The binder covers an exposed strand of its target, a DOMON-like domain-containing protein from Uliginosibacterium, along with the neighboring strands and several proline-rich loops.

Target sequence: MKPHVLQPHPSVAAPSGLQIEFDCTQRADGSLSLRYRLEGEIADLRLPAPITSPGPSDGLWQRSCCELFVTEEGDAYREFNFSPSGEWAAYAFSGYRQRVAWQPTAAPQIRCSTNTAGIELRVELPGVLLPTTTKFHLSATAVIETRDGALSYWALHHAGERPDFHRRESFVLTLPDDSRQP

Starting binder, a 66-residue minibinder: MKMKKPKEVLKIFDEKLKEGKLKDSEILLRWYKELKEEYESGEKTDDDEVFIMINIEGYRNYSIFD

The binder's first strand pairs with the target strand running from Q109 to T114. Its second helix lies across target R111, R122 and E124, and its N-terminus reaches target P50 and I51. All structures and outcomes here come from computational predictions assessed at the interface, not from measurements. Each candidate is made from, and compared with, the best design so far, which we call the parent.

We begin with N55L, whose predicted affinity is far lower than the parent's. Binder N55, in the first strand, rests against target A107 and has a backbone hydrogen bond with Q109. The leucine variant cannot be placed reliably on the target, so we have no new contacts to read. Perhaps this spot suits a smaller, polar side chain.

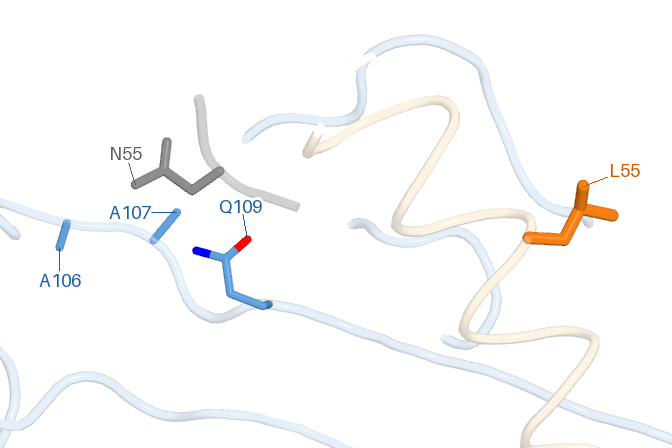
N55L laid onto the parent's pose near A106, A107 and Q109, with the old side chain gray, the new one orange and target residues blue. These views use one predicted model apiece and draw its polar contacts as dashes; only those that persist from model to model count as bonds in the text.

When you put E38W into the binder, predicted affinity falls. Binder E38, in the second helix, forms salt bridges with target R111 and R122. Tryptophan lies against both arginines but cannot balance their charge, and binder E34 loses its own bridge to R122. The lost charge pairing probably outweighs the added surface.

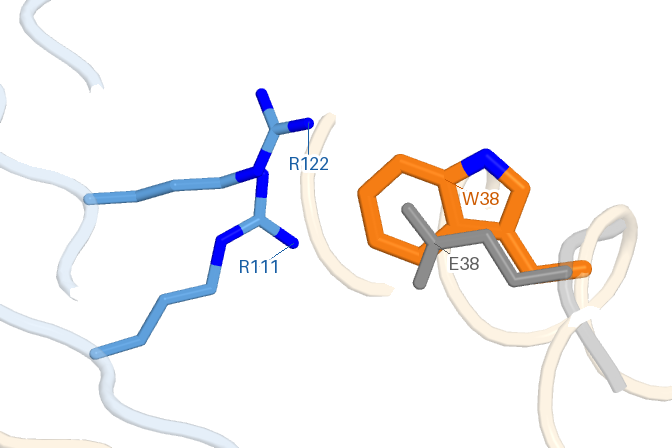
E38W beside target R111 and R122.

The E38R variant is expected to bind far more weakly than the parent. No dependable complex emerges. A positive side chain now replaces the partner of two target arginines, so repulsion is the likely cause.

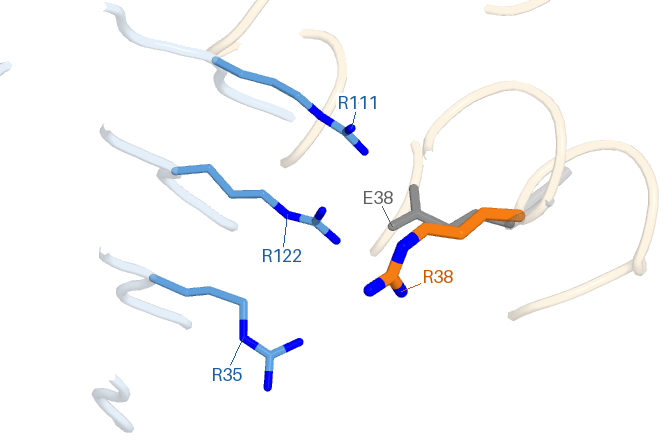
E38R laid onto the parent's pose near target R35, R111 and R122.

With E49D, the modelled complex seems about as tightly bound, and the parent stays. Both residues, in the binder's first strand, make a backbone-to-backbone hydrogen bond with target T114. Such a bond need not depend on side-chain length, which would explain the tolerance.

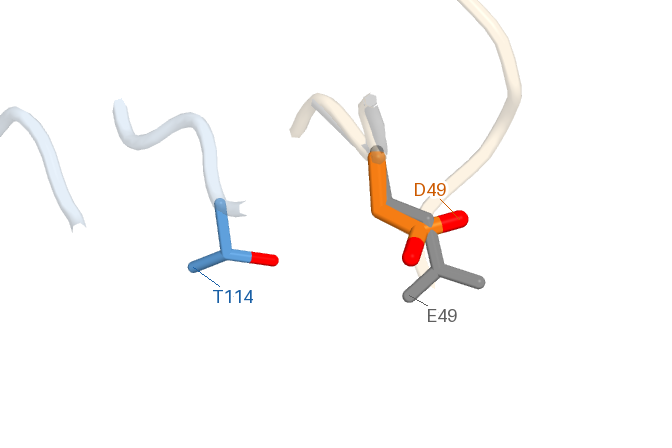
E49D beside target T114.

Variant L28S has higher predicted affinity and becomes the parent. Binder L28, in the second helix, has no consistent target contact, while serine just brushes target Q109. Elsewhere, binder Y59 gains contact with target A107, and some charge interactions of binder E38 and K44, both attractive and repulsive, disappear. The benefit may be indirect, since serine's own contact explains little.

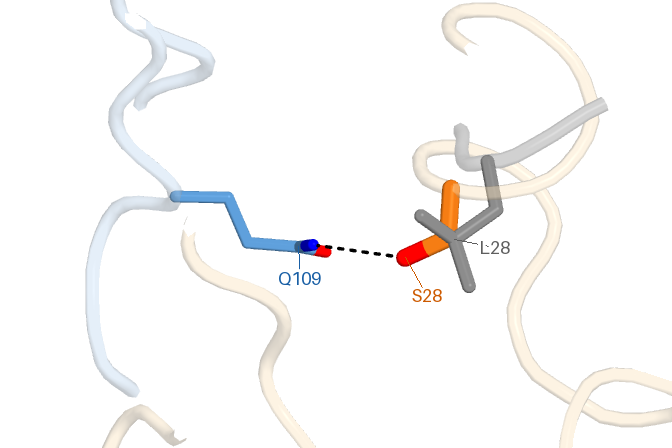
L28S near target Q109.

Put M53Y into this new parent, and computed affinity drops. Binder M53, in the first strand, touches target P54 and pairs backbones with I110. Tyrosine keeps both, adds contact with target S85, G86 and I110, and hydrogen-bonds to the backbones of I51 and S85. However, binder F51 loses target S85, and binder Y59 loses A107. The large ring may disturb its neighbors: more contacts at one position need not improve the whole interface.

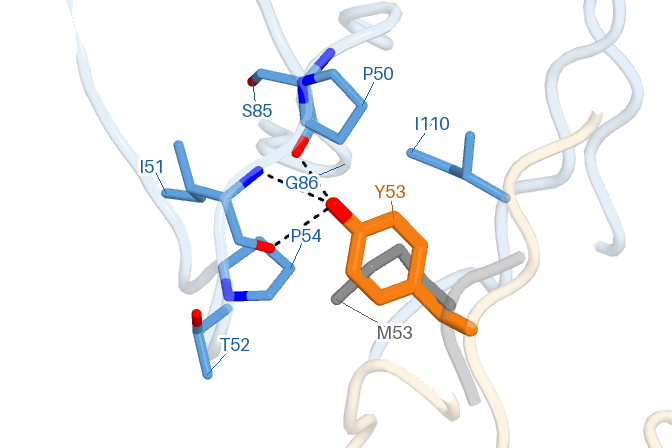
M53Y among target I51, P54, S85, G86 and I110.

Next comes K44D, which is predicted to bind much more weakly than the parent. Binder K44 sits in a loop near the like-charged target R111, so an acid might look attractive. Yet aspartate finds no lasting partner, and binder D48 stops resting against target N115. These changes do not explain so large a loss.

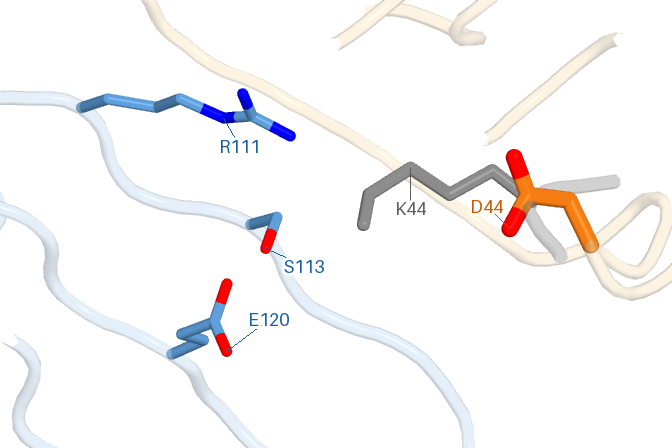
K44D near target R111, S113 and E120.

With E38I and R60M together, the predicted complex seems far more loosely bound. In the parent, binder E38 bridges to target R111, while binder R60, in the second strand, only grazes target S53, P54 and A107. The variant has no trustworthy placement. Losing the acid fits the earlier results at position 38, but we cannot separate the two mutations.

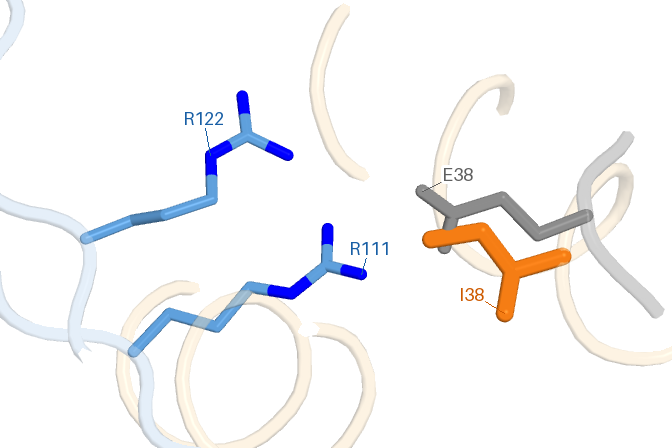
E38I laid onto the parent's pose beside target R111 and R122.

The candidate combining M3V and E34Q has lower predicted affinity. Near the binder's N-terminus, M3 touches target P50, C112 and T114, whereas valine reaches only P50, and binder M1 loses its hold on P50 and I51. In the helix, glutamine turns the salt bridges of binder E34 with target R111 and R122 into hydrogen bonds. Either the shorter reach or the missing charge could be responsible.

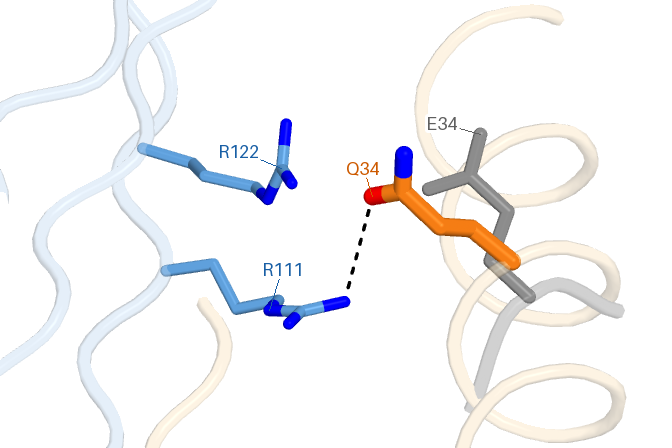
E34Q beside target R111 and R122.

When you introduce M1W with N55T, modelled affinity falls. Binder M1 lies along target P50, I51 and T52 and makes a backbone hydrogen bond with P50. Tryptophan keeps only a nonbonded contact with P50. At binder position 55, threonine touches target Q109 just as asparagine does. The visible loss is at the terminus, though neither mutation is tested alone.

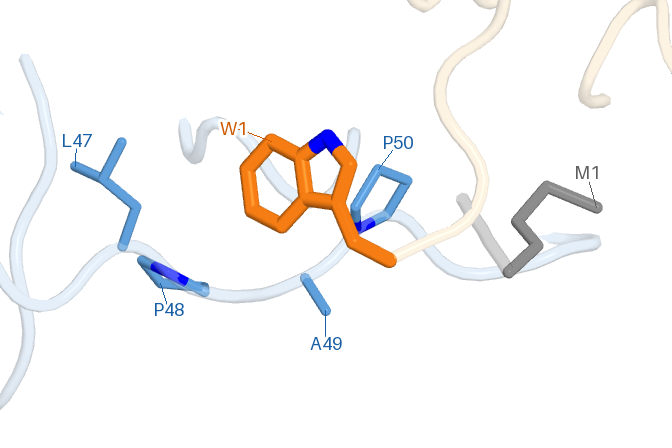
M1W near target L47, P48, A49 and P50, with the old binder laid onto the new pose.

Set against the parent, I52L is predicted to bind more weakly. Both side chains, in the binder's first strand, rest against target R111, so the contacts offer no explanation. One possibility is that isoleucine, branched at its beta carbon, supports a strand better than leucine.

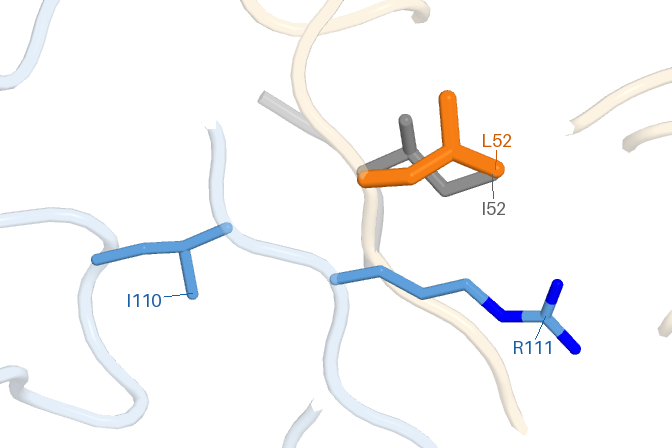
I52L beside target I110 and R111.

With F51P, the computed complex seems much looser. Binder F51 nestles against target P50 and S85 and pairs its backbone with C112. For the proline variant, the prediction settles on no convincing arrangement. Proline lacks both the aromatic ring and a backbone NH, so it probably disrupts packing and strand pairing together.

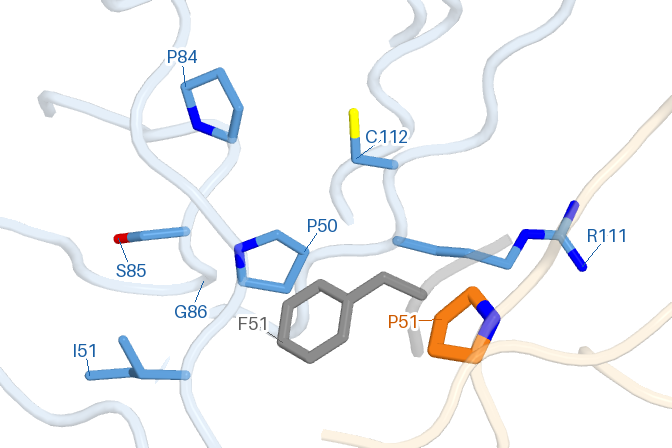
F51P near target P50, S85, G86 and C112.

Variant M53T has higher predicted affinity and is carried forward. Threonine gives up methionine's contact with target P54 but keeps the backbone pairing with I110. It also sits against I110, adds another hydrogen bond to that residue's backbone, and gains a backbone hydrogen bond with target Q109. Taken with the tyrosine result, this suggests that a compact, strand-favoring residue able to hydrogen-bond suits the position.

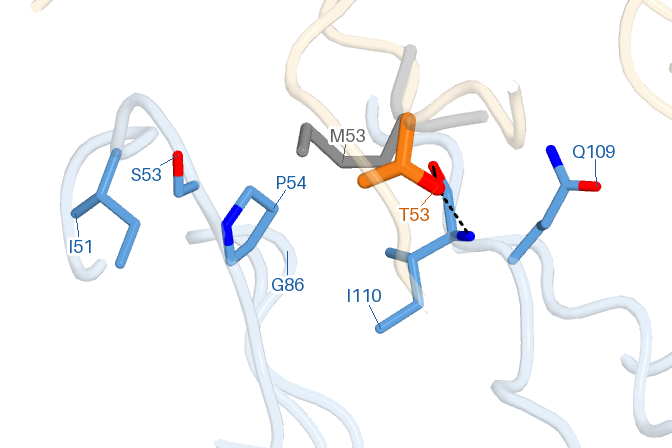
M53T near target P54, Q109 and I110.

Put S25G and F51G into the binder together, and expected affinity declines. Binder S25, in a loop, loses a faint contact with target Q109. Glycine at binder position 51 keeps the backbone bond to target C112 but loses the ring's contacts with P50, S85 and G86, and binder M1 shifts away from P50. The missing ring is a plausible cause, although the added flexibility of either glycine could contribute.

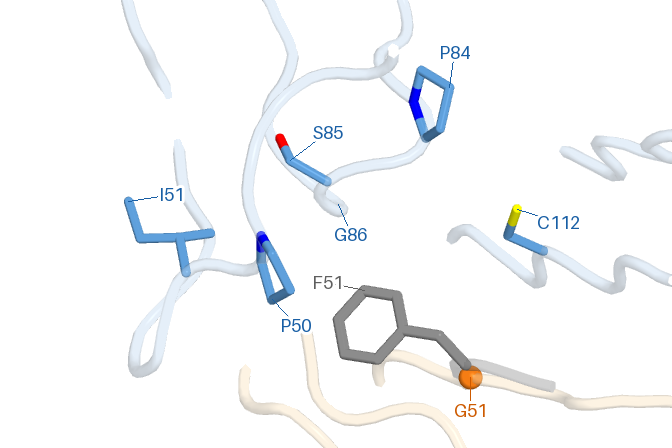
F51G near target P50, S85, G86 and C112.

The variant with M3E and K44R is predicted to be a weaker binder than the parent. Glutamate at binder position 3 only skims target P50 and T114, where methionine rests against both and C112, and binder M1 loses its backbone bond to P50. Arginine at binder position 44 gains a salt bridge with target E120 but lies near the positive R122 as well as R111. Poorer packing, added repulsion or both may account for the result.

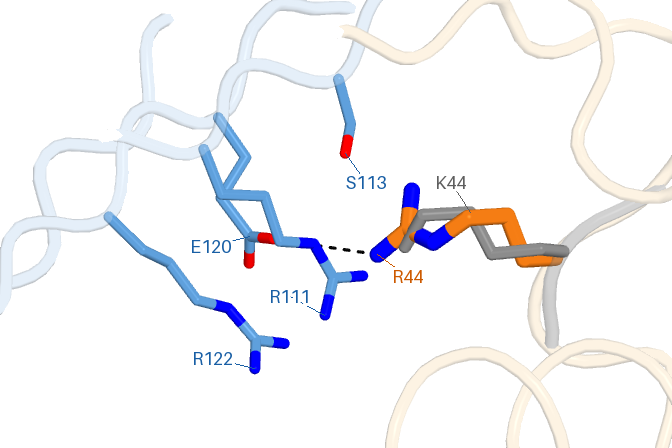
K44R among target R111, S113, E120 and R122.

With W31M, the modelled complex seems about as tight, and the parent is retained. Binder W31, in the second helix, covers target Q109, I110, R111 and E124, and methionine reaches all but E124. Binder E34 trades its salt bridge with target R122 for one with R27. A long, flexible hydrophobic side chain can apparently stand in for the ring.

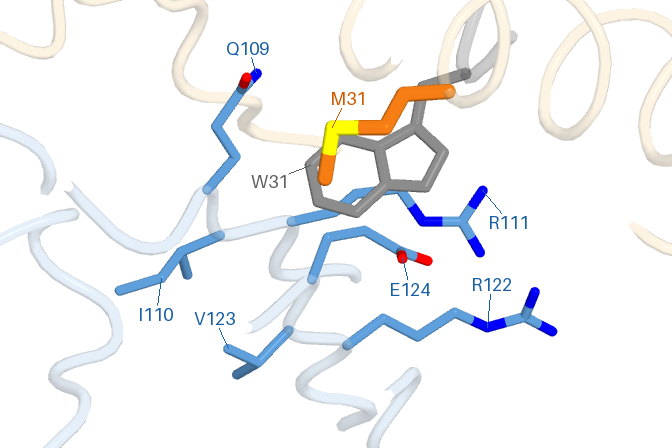
W31M beside target Q109, I110, R111 and E124.

The pair I54V and Y62K gives higher predicted affinity, and this candidate becomes the parent. Binder position 54, in the first strand, grazes target Q109 before and after. Binder position 62, in the second strand, likewise stays at the fringe of target T52, S53 and P54. Elsewhere, binder D48 regains contact with target N115, while binder S28 loses a hydrogen bond to Q109. The contacts do not explain the gain, and neither mutation can take the credit alone.

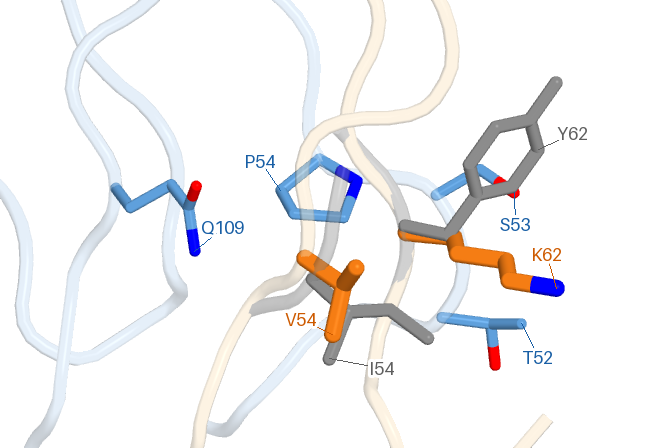
Y62K and I54V near target T52, S53, P54 and Q109.

When you add M1Y and R30D, predicted affinity falls. Tyrosine at binder position 1 still touches target P50, I51 and T52 but lacks the backbone bond to P50. In the second helix, aspartate replaces binder R30's salt bridge to target E124 with one to R27, and binder E38 loses its bridge to target R122. Relieving the like-charge pairing with R27 may not make up for these losses, but the two mutations remain entangled.

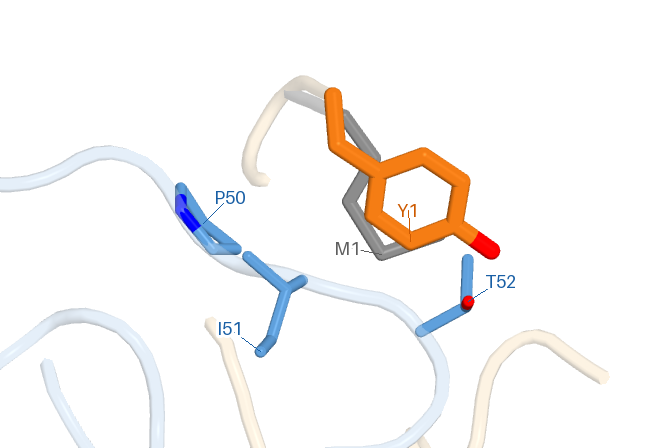
M1Y beside target P50, I51 and T52.

The best design overall carries L28S, M53T, I54V and Y62K. It has a confidently modelled interface and is predicted to bind far better than the starting binder.

Final sequence: MKMKKPKEVLKIFDEKLKEGKLKDSEISLRWYKELKEEYESGEKTDDDEVFITVNIEGYRNKSIFD

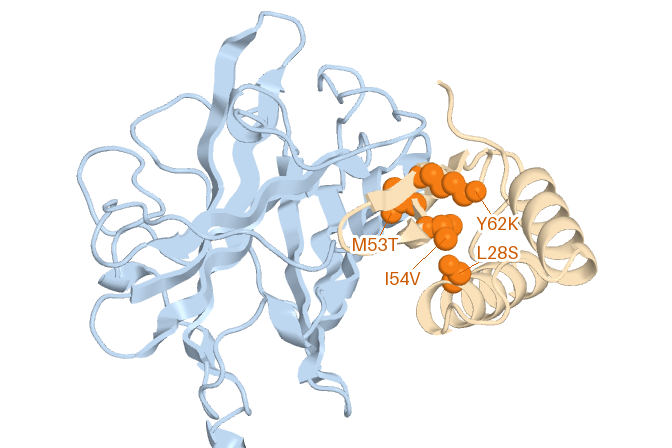
The final complex, with the target pale blue, the binder pale orange and the side chains that differ from the start as orange spheres.

What does this target want from a binder? The predictions favor a strand that pairs with target I110, C112 and T114 through binder positions 53, 51 and 49. They favor threonine over methionine or tyrosine at 53, isoleucine over leucine at 52, and phenylalanine at 51, where proline should be avoided. Either acid serves at 49, and asparagine is preferred to leucine at 55.

On the binder's helix, the predictions favor glutamate at 38, facing target R111 and R122, and disfavor a bulky or positive replacement. Tryptophan or methionine serves at 31, and serine is preferred to leucine at 28. Evidence from paired mutations, which is less certain, supports keeping binder E34 and R30, keeping methionines at 1 and 3 against target P50, and adopting V54 with K62. Avoid aspartate at binder position 44: a charge that looks complementary helps little if it finds no partner.